# Antibody Fv variants against a bacterial DUF35 domain-containing protein

Target, a bacterial DUF35 domain-containing protein: MSGDHGFRADPPTLLGSRDPATGQVYFPPRTLSADGALTRCEEVELSREGILHTWTQMGGRFYGQVDLPEKVRIQCVLAPGVPEIGAVYRLEAAAADDGAAGWRFARA

Starting Fv, numbered sequentially along each chain: VH: QVQLVQSGAEVKKPGASVKVSCKASGYTFKTHFMHWVRQAPGQGLEWMGYIMIYNGVTKYNEKFKGKATMTSDTSASTAYMELSSLRSDDTAVYYCARGDSLSLAFDYWGQGTTVTVSS VL: DIVMTQSPSTLSASVGDRVTITCKASQSIKKYLAWYQQKPGKAPKLLISDASSLQSGVPSRFSGSGSGTEFTLTISSLQPDDFATYFCQQTYNWPRTFGQGTKLEIK

Here is the predicted structure of the unmutated complex.
Amino acid sequence: MSGDHGFRADPPTLLGSRDPATGQVYFPPRTLSADGALTRCEEVELSREGILHTWTQMGGRFYGQVDLPEKVRIQCVLAPGVPEIGAVYRLEAAAADDGAAGWRFARA
Amino acid sequence: QVQLVQSGAEVKKPGASVKVSCKASGYTFKTHFMHWVRQAPGQGLEWMGYIMIYNGVTKYNEKFKGKATMTSDTSASTAYMELSSLRSDDTAVYYCARGDSLSLAFDYWGQGTTVTVSS
Amino acid sequence: DIVMTQSPSTLSASVGDRVTITCKASQSIKKYLAWYQQKPGKAPKLLISDASSLQSGVPSRFSGSGSGTEFTLTISSLQPDDFATYFCQQTYNWPRTFGQGTKLEIK
């Protein structure tokens, strides 16, 4: 499971899902919509850049919420360096020891 | 098909302001960044800033802070850039360009709006 | 700001020629580079992103290569429609910056 759930490495890209009836985008991806209609979602490539909404520090590592243009908020590990709310952050591949799932967002 | 249509050419005197519009069609307007790019006569391209349409967050090239103001009207699928306190060296073609966060580049451009500032 | 420098500034060539335009970055930008074509009086058109990824609808005679600080755009067999000015752009950080342009002229 390390680094490949909803992530494609070259170029670094997150794979979400979209409810074709409502346009709602999910990450991590879902097979069925979350709205009780249980509509089958379709895979969608998500934007590689977004805006840092908030961050926290835990165990010497930064974690953040990055808002993508598709109106989806990504929970993620952030690359080293003091985070800046409102800055552009870009998806990058990362070693498993740098963060869960083999990816993170870094200041662009 | 994606299309960005800009407002027409403007002739202004120094000290005035101008507001350039960029109407988008053929895609979901609020799922992209909109960028503005300047090209002075016979010159290269200069990135001026962006607006993230769905939440209105902007970032300006430091060169244009206080000069340019970028806004949008999502109900009209239109982005705007206002230039204030115009000077003769603001004479240029101004482009809107769609930011494509998959390619990280500007994949569609408006036709350009010529702004001429002369006394 | 990352400075992008193109060479040559002007290139004269004939239909059928293989041409190469180079772009140098003032620091490593990995492969975060785009190429644009601009004809007189028109807006730029995206050709290539991520140094080598061809935009949909762009003819396969266009190709890009490079990483780090040095990049090339190649047109394998020049066509009449290819006479234009070409710009590189770094997509690595903000502000986005462009090369000064290379004007490709008919010989």
């Amino acid at each position: 499971m390390s680094g490949d759930h909803g992530f494609r490495a070259d170029p670094p890209t997150l794979l979400g899902s979209r409810d074709p009836a409502t346009g709602q985008v999910y990450f991590p991806p879902r097979t069925l919509s979350a709205d009780g209609a249980l509509t089958r979602c379709e895979e969608v490539e998500l934007s590689r850049e977004g805006i840092l909404h908030t961050w926290t520090q835990m165990g010497g590592r930064f974690y953040g919420q990055v808002d993508l243009p598709e109106k989806v908020r990504i929970q993620c590990v952030l690359a080293p360096g003091v985070p800046e709310i409102g800055a552009v952050y870009r998806l990058e591949a990362a070693a498993a020891d740098d963060g869960a799932a083999g990816w993170r967002f870094a200041r662009a | 098909q994606v299309q960005l249509v800009q407002s027409g050419a403007e002739v202004k005197k120094p000290g005035a302001s101008v507001k350039v519009s960029c109407k988008a069609s053929g895609y979901t307007f609020k799922t992209h960044f909109m960028h503005w790019v300047r090209q002075a006569p016979g010159q290269g391209l200069e990135w001026m800033g962006y607006i993230m349409i769905y939440n209105g967050v902007t970032k300006y090239n430091e060169k244009f802070k206080g000069k340019a103001t970028m806004t949008s009207d999502t109900s009209a699928s239109t982005a705007y850039m206002e230039l204030s306190s115009l000077r003769s060296d603001d004479t240029a073609v101004y482009y809107c360009a769609r930011g494509d966060s998959l390619s990280l580049a500007f994949d569609y451009w408006g036709q350009g709006t010529t702004v001429t500032v002369s006394s | 700001d990352i400075v992008m420098t193109q060479s040559p500034s002007t290139l004269s060539a004939s239909v059928g020629d293989r041409v190469t335009i180079t772009c140098k970055a003032s620091q490593s930008i990995k492969k975060y580079l785009a190429w644009y074509q601009q004809k007189p009086g028109k807006a730029p058109k995206l050709l290539i992103s991520d140094a080598s990824s061809l935009q949909s609808g762009v003819p396969s005679r266009f190709s890009g290569s490079g990483s780090g600080t040095e990049f090339t755009l190649t047109i394998s067999s020049l066509q009449p429609d290819d006479f234009a000015t070409y710009f590189c752009q770094q997509t690595y950080n903000w502000p986005r910056t462009f090369g000064q342009g290379t004007k490709l002229e008919i010989k």

All structures and binding outcomes described here were predicted by computation, and none was measured in an assay.

## The interface around target Glu49 and Pro69

The first mutant changed light-chain Arg96 to Thr. In the starting design, its parent, this CDR-L3 arginine formed a salt bridge with target Glu49 and lay near the like-charged target Arg90. According to the model, the substitution likely diminished binding greatly. The mutant could not be placed reliably on the target, suggesting that the salt bridge was worth more than any relief from charge repulsion.

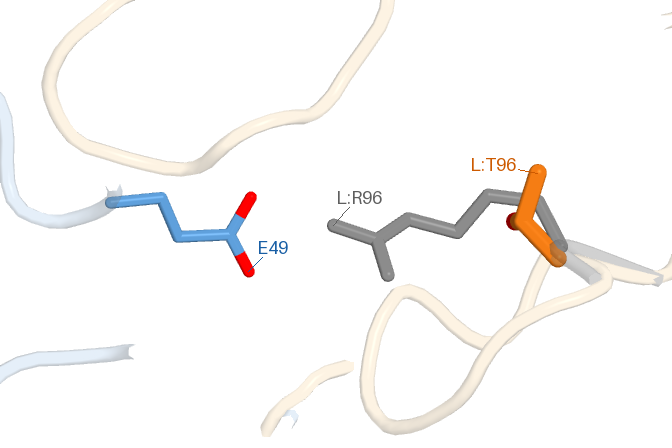
Light-chain Arg96 to Thr, overlaid on the parent's pose beside target Glu49, with the old side chain gray, the new one orange and the target blue. Here and below, any dashes link polar atoms that lie close in one sampled model; some don't hold up in repeat predictions, and the text doesn't count them.

Heavy-chain Ser101 to Gln altered a CDR-H3 residue that rested against target Ser47 and shared a backbone-to-backbone hydrogen bond with target Arg48. If tested, this mutant would be expected to come out far ahead, and it became the parent. Glutamine kept both contacts and also packed against and hydrogen-bonded to target Glu70, probably because its longer side chain brought an amide within reach of the carboxylate. Heavy-chain Tyr50 and Val57 also gained contact with target Ile51.

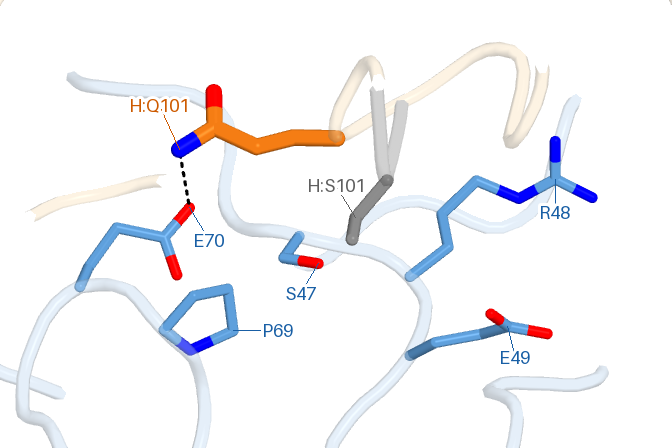
Heavy-chain Ser101 to Gln, with target Ser47, Arg48 and Glu70.

Heavy-chain Leu104 to Phe replaced a CDR-H3 side chain lying against target Arg48 and Glu49. The resulting sequence was predicted to bind far more loosely than the parent. No dependable complex emerged, possibly because a rigid ring did not fit the space that leucine occupied.

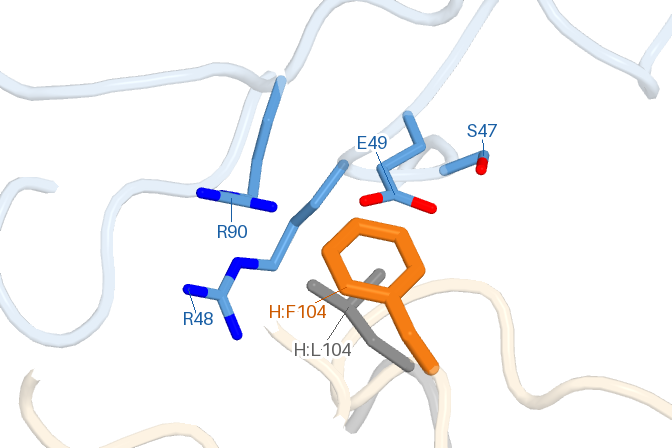
Heavy-chain Leu104 to Phe, overlaid on the parent's pose near target Arg48, Glu49 and Arg90.

In CDR-H2, heavy-chain Tyr54 to Ala removed a ring that contacted target Pro69 and Lys71. The model indicated a likely large loss of binding and left the binding orientation uncertain. Aromatic rings pack well against proline and the hydrocarbon stem of lysine, a surface that a methyl group presumably could not cover.

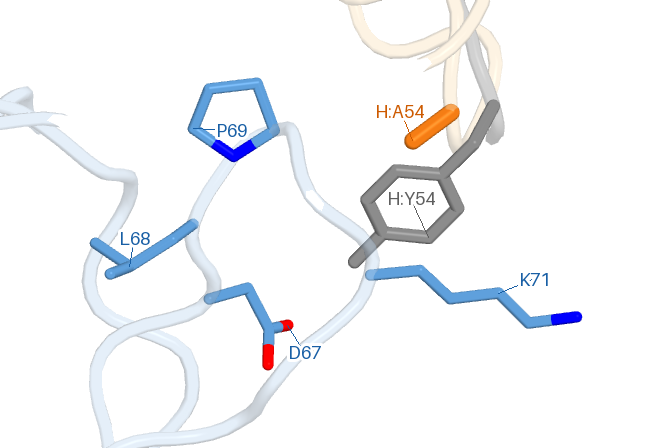
Heavy-chain Tyr54 to Ala, overlaid on the parent's pose near target Pro69 and Lys71.

A double mutant combined heavy-chain Leu102 to Pro with heavy-chain Leu104 to Phe. Leu102 had touched target Glu45 and hydrogen-bonded through its backbone to target Arg48, while Leu104 had met target Arg48 and Glu49. In a test, the pair would be expected to fall far behind the parent. It gave no reliable bound structure. Because Phe104 alone had been very unfavorable, the proline's contribution could not be judged.

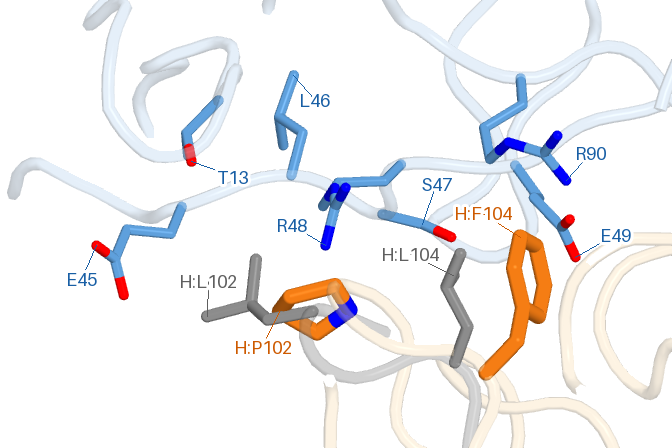
Heavy-chain Leu102 to Pro and Leu104 to Phe, overlaid on the parent's pose near target Glu45, Arg48 and Glu49.

Heavy-chain Met52 to Phe changed a CDR-H2 residue nestled against target Ile51 and Pro69. This sequence was computed to bind much more loosely than the parent, and its placement was uncertain. Flexible methionine may have followed the contours of this nonpolar patch in a way that a flat ring could not.

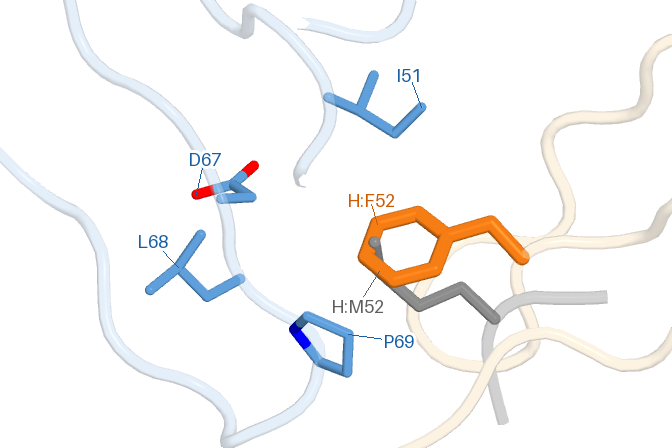
Heavy-chain Met52 to Phe, with target Ile51, Leu68 and Pro69.

## The aromatic contacts and CDR-H1

Light-chain Tyr32 to Ala was paired with light-chain Trp94 to Phe. The CDR-L1 tyrosine had packed against and hydrogen-bonded to target Arg90, and the CDR-L3 tryptophan had covered target Val88 and Ala108. By the model's account, the pair likely diminished binding. Ala32 made no lasting contact, whereas Phe94 retained both partners and added target Glu49. Among other shifts, light-chain Lys30 gained a salt bridge with target Glu92, and heavy-chain Tyr50 left target Ile51. Losing the tyrosine's hold on Arg90 was a plausible cause, but neither substitution was examined alone.

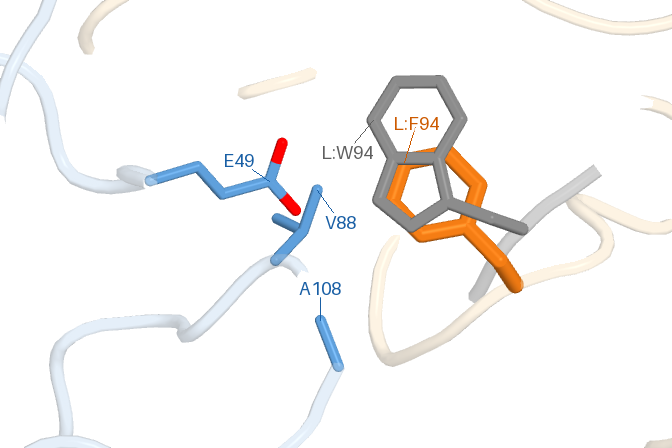
Light-chain Trp94 to Phe, with target Glu49, Val88 and Ala108.

The next mutant carried heavy-chain Tyr54 to Gly and heavy-chain Gln101 to Ser. The tyrosine had engaged target Pro69 and Lys71, and the glutamine target Ser47, Arg48 and Glu70. If tested, it should trail the parent by a wide predicted margin. Gly54 had no stable contact, and Ser101 kept only the backbone bond to Arg48. Both losses probably mattered, given the earlier single substitutions at these positions.

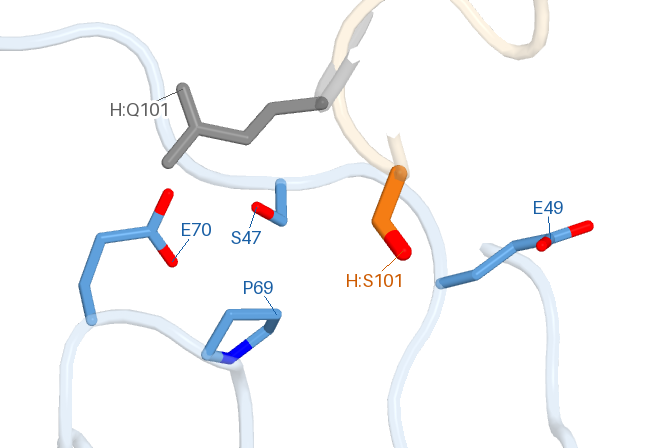
Heavy-chain Gln101 to Ser, with target Ser47 and Glu70.

Heavy-chain Lys30 to Thr changed a CDR-H1 residue that only grazed target Pro69. The sequence containing it was predicted to bind more tightly and became the parent, now carrying heavy-chain Thr30 and Gln101. Threonine made the same marginal contact, so the contacts did not explain the gain.

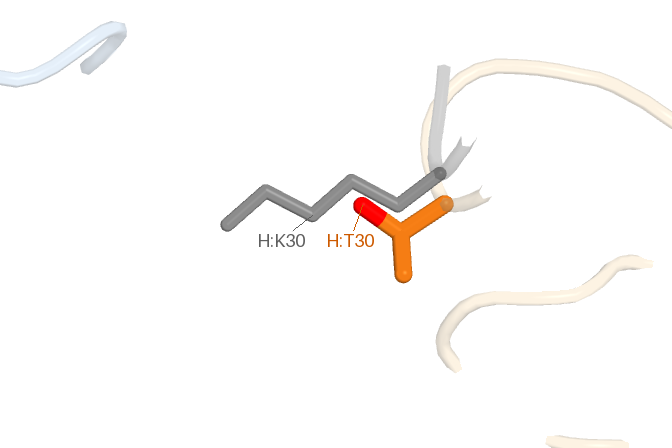
Heavy-chain Lys30 to Thr, with no target residue near enough to be drawn.

Heavy-chain Phe33 to Tyr added a hydroxyl to a CDR-H1 ring resting on target Pro69. The model suggested that this likely weakened binding severely. Tyrosine kept that contact and hydrogen-bonded to the backbone of target Glu49, a residue that light-chain Trp94 now also touched, but light-chain Tyr32 lost its hydrogen bond to target Arg90. The new bond may not have repaid the cost of burying a hydroxyl and shifting the interface.

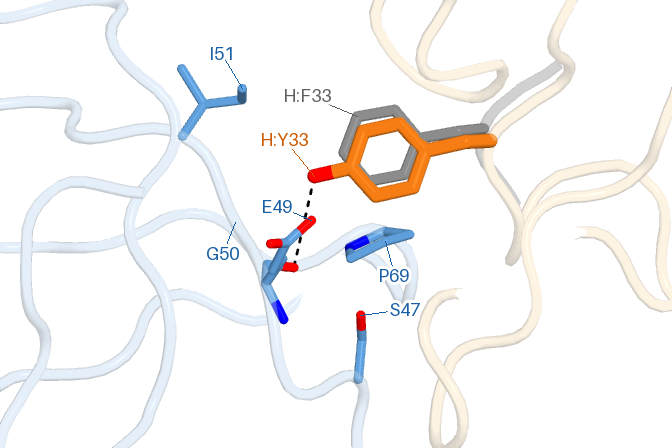
Heavy-chain Phe33 to Tyr, with target Glu49, Ile51 and Pro69.

## CDR-H3 and the interface rim

Heavy-chain Leu102 to Ser put a small polar group in place of the side chain lying against target Glu45. In a test, this mutant would be expected to finish far behind the parent. The backbone bond to target Arg48 survived, but the Glu45 contact disappeared, as did a hydrogen bond from light-chain Tyr32 to Arg48. Leucine's packing therefore appeared to contribute beyond what its backbone supplied.

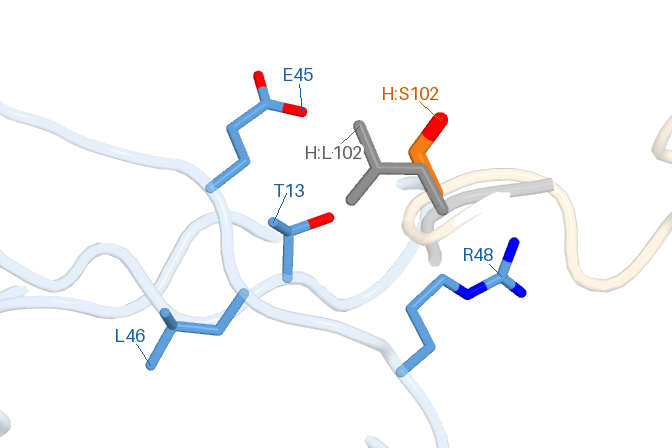
Heavy-chain Leu102 to Ser, with target Glu45 and Arg48.

Heavy-chain Leu102 to Gly removed the same Glu45-contacting side chain entirely. This sequence bound more loosely than the parent in the prediction, although the drop was smaller than with serine. Glycine likewise kept only the backbone bond. Light-chain Tyr32 lost its hydrogen bonds to target Arg48 and Arg90, while light-chain Trp94 gained contact with target Glu49. Lost packing again seemed a likely cause, but the contacts did not show why glycine cost less.

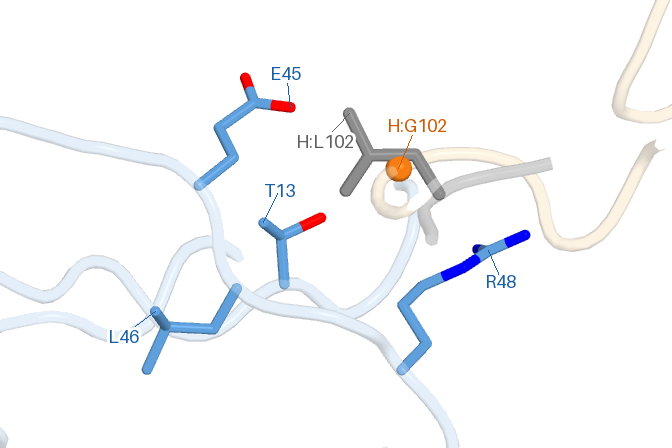
Heavy-chain Leu102 to Gly, with target Glu45 and Arg48.

Heavy-chain Thr30 to Ala and heavy-chain Leu102 to Tyr together altered the faint contact with target Pro69 and the residue meeting target Glu45 and Arg48. From what the model showed, they likely diminished binding sharply. No trustworthy complex was obtained. Tyrosine may have been too bulky for the leucine's site, although the two effects could not be separated.

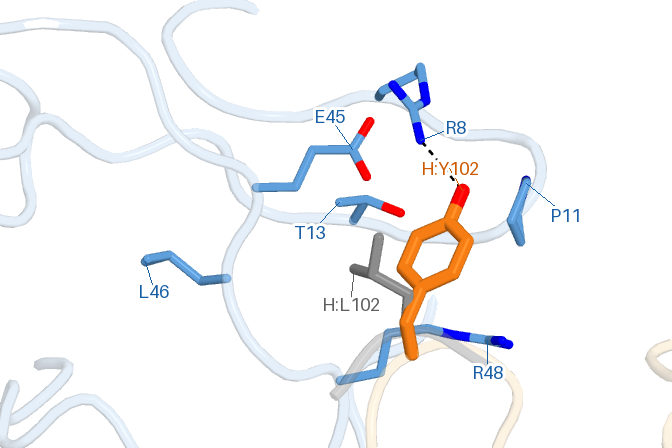
Heavy-chain Leu102 to Tyr, with target Thr13, Glu45 and Arg48.

Heavy-chain Gln101 to Trp replaced the residue spanning target Ser47, Arg48 and Glu70. If tested, the mutant would be expected to rank far below the parent. Its position on the target remained unresolved, and the large indole probably could not reproduce the fit of a slender amide against Glu70.

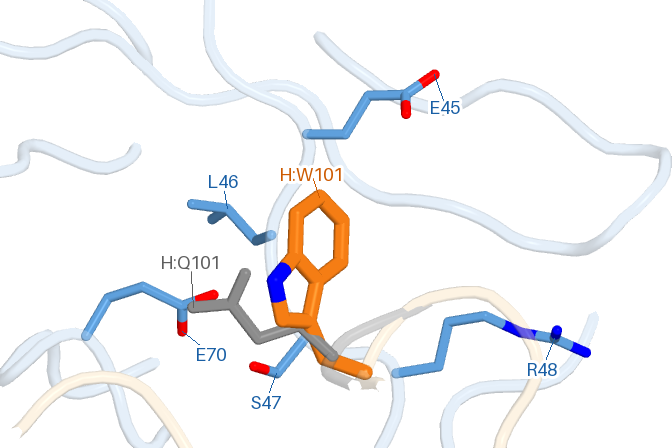
Heavy-chain Gln101 to Trp, with target Ser47, Arg48 and Glu70.

Heavy-chain Thr30 to Val exchanged a hydroxyl for a methyl group on a residue that just brushed target Pro69. The sequence was modelled as binding more loosely than the parent. The contact was unchanged and offered no explanation, though the similar shapes of the two residues hinted at a role for the hydroxyl, perhaps in supporting the loop.

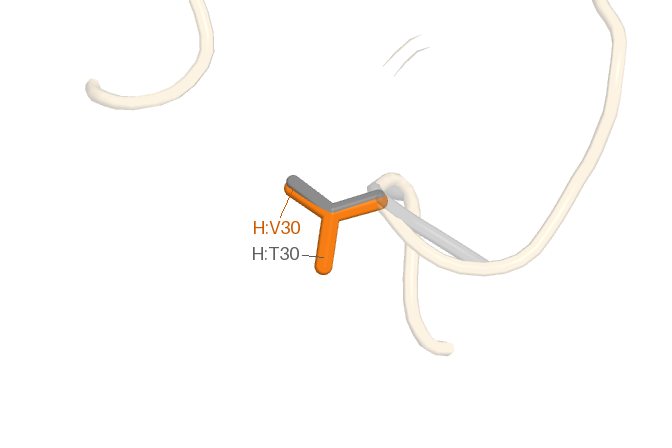
Heavy-chain Thr30 to Val, with no target residue near enough to be drawn.

Heavy-chain Gln101 to Tyr was combined with light-chain Tyr92 to His. The glutamine had contacted target Ser47, Arg48 and Glu70, while Tyr92 had held target Arg90 through packing and a backbone hydrogen bond. The model pointed to a likely large reduction in binding and settled on no reliable arrangement. Crowding at position 101, poorer packing against Arg90, or both could have been responsible.

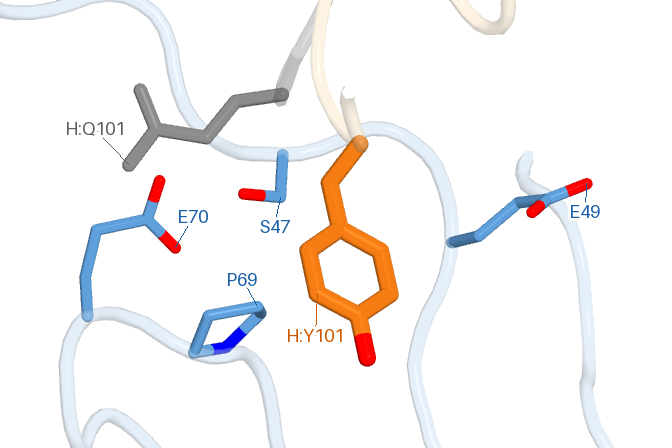
Heavy-chain Gln101 to Tyr, with target Ser47, Pro69 and Glu70.

## CDR-H1, CDR-L3 and CDR-H2

Heavy-chain Thr31 to Ser was paired with light-chain Asn93 to Gly. The threonine had lain against target Glu70, and the asparagine had only skimmed target Arg90 and Ala108. In a test, this mutant would be expected to come out ahead, and both substitutions passed into the parent. Ser31 still met Glu70, Gly93 grazed only Ala108, and light-chain Tyr32 lost its hydrogen bond to Arg90. These contacts did not account for the gain, and neither substitution could be credited alone.

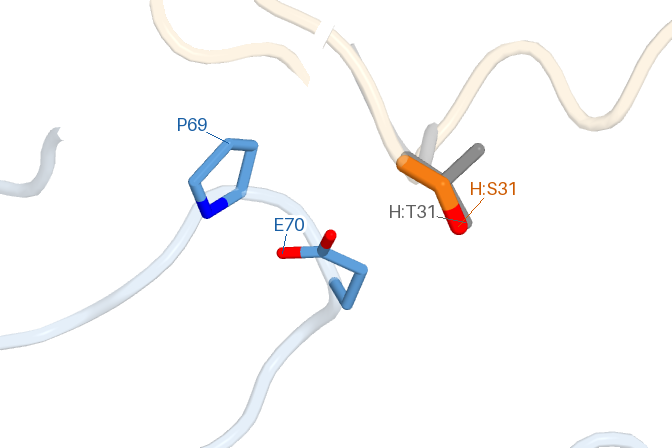
Heavy-chain Thr31 to Ser, with target Pro69 and Glu70.

Heavy-chain Tyr50 to Arg changed a CDR-H2 ring that covered target Ile51 and Val88. The sequence containing it was predicted to bind far more loosely than the parent. Arginine scarcely reached either residue, probably because a charged, flexible side chain matched their nonpolar surface poorly.

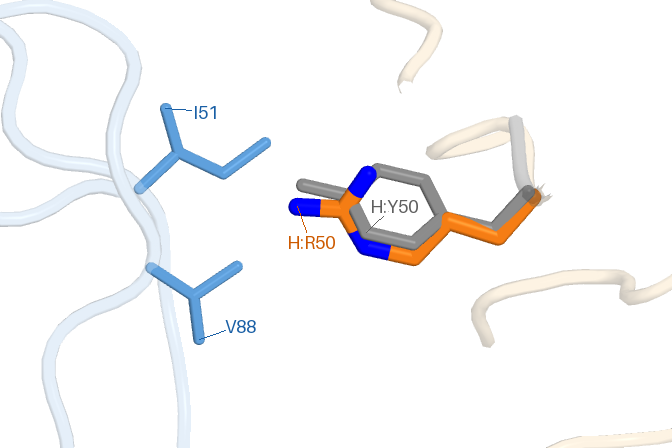
Heavy-chain Tyr50 to Arg, with target Ile51 and Val88.

## The interface as a whole

The best design carried heavy-chain Lys30 to Thr, Thr31 to Ser and Ser101 to Gln, together with light-chain Asn93 to Gly. It was predicted to bind far better than the starting design, and its interface was modelled with confidence.

Best design: VH: QVQLVQSGAEVKKPGASVKVSCKASGYTFTSHFMHWVRQAPGQGLEWMGYIMIYNGVTKYNEKFKGKATMTSDTSASTAYMELSSLRSDDTAVYYCARGDQLSLAFDYWGQGTTVTVSS VL: DIVMTQSPSTLSASVGDRVTITCKASQSIKKYLAWYQQKPGKAPKLLISDASSLQSGVPSRFSGSGSGTEFTLTISSLQPDDFATYFCQQTYGWPRTFGQGTKLEIK

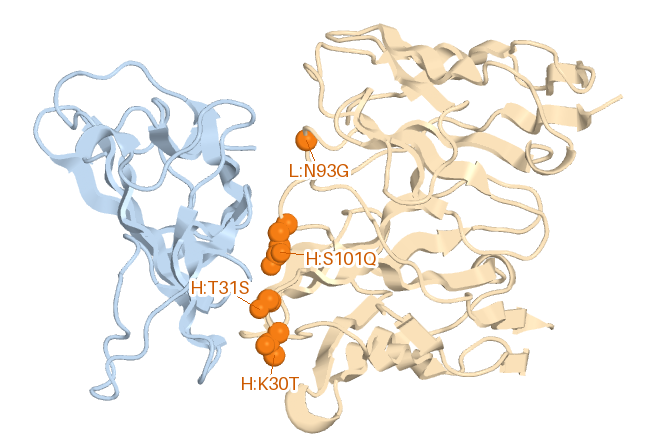
The final complex, with the target pale blue, the binder pale orange and side chains that differ from the start shown as orange spheres.

The predictions favored polar partners for the target's charged residues. Heavy-chain Gln101 supplied an amide for target Glu70, and light-chain Arg96 a positive charge for target Glu49. Light-chain Asp50, which was never varied, paired with target Arg48, while light-chain Tyr32 and Tyr92, varied only in double mutants, lay against target Arg90.

They also favored closely fitted aromatic and aliphatic side chains: heavy-chain Phe33, Tyr50, Met52 and Tyr54 over target Ile51, Pro69, Lys71 and Val88, and heavy-chain Leu102 and Leu104 against target Glu45 and Glu49. Light-chain Trp94 covered target Val88 and Ala108. At the rim, heavy-chain Thr30 and the combination of heavy-chain Ser31 with light-chain Gly93 were preferred for reasons that remained unclear.

The predictions disfavored aromatic rings at heavy-chain positions 52, 101 and 104, small residues at heavy-chain positions 54 and 102, a hydroxyl on heavy-chain Phe33, arginine facing target Ile51 and Val88, and loss of the salt bridge to target Glu49.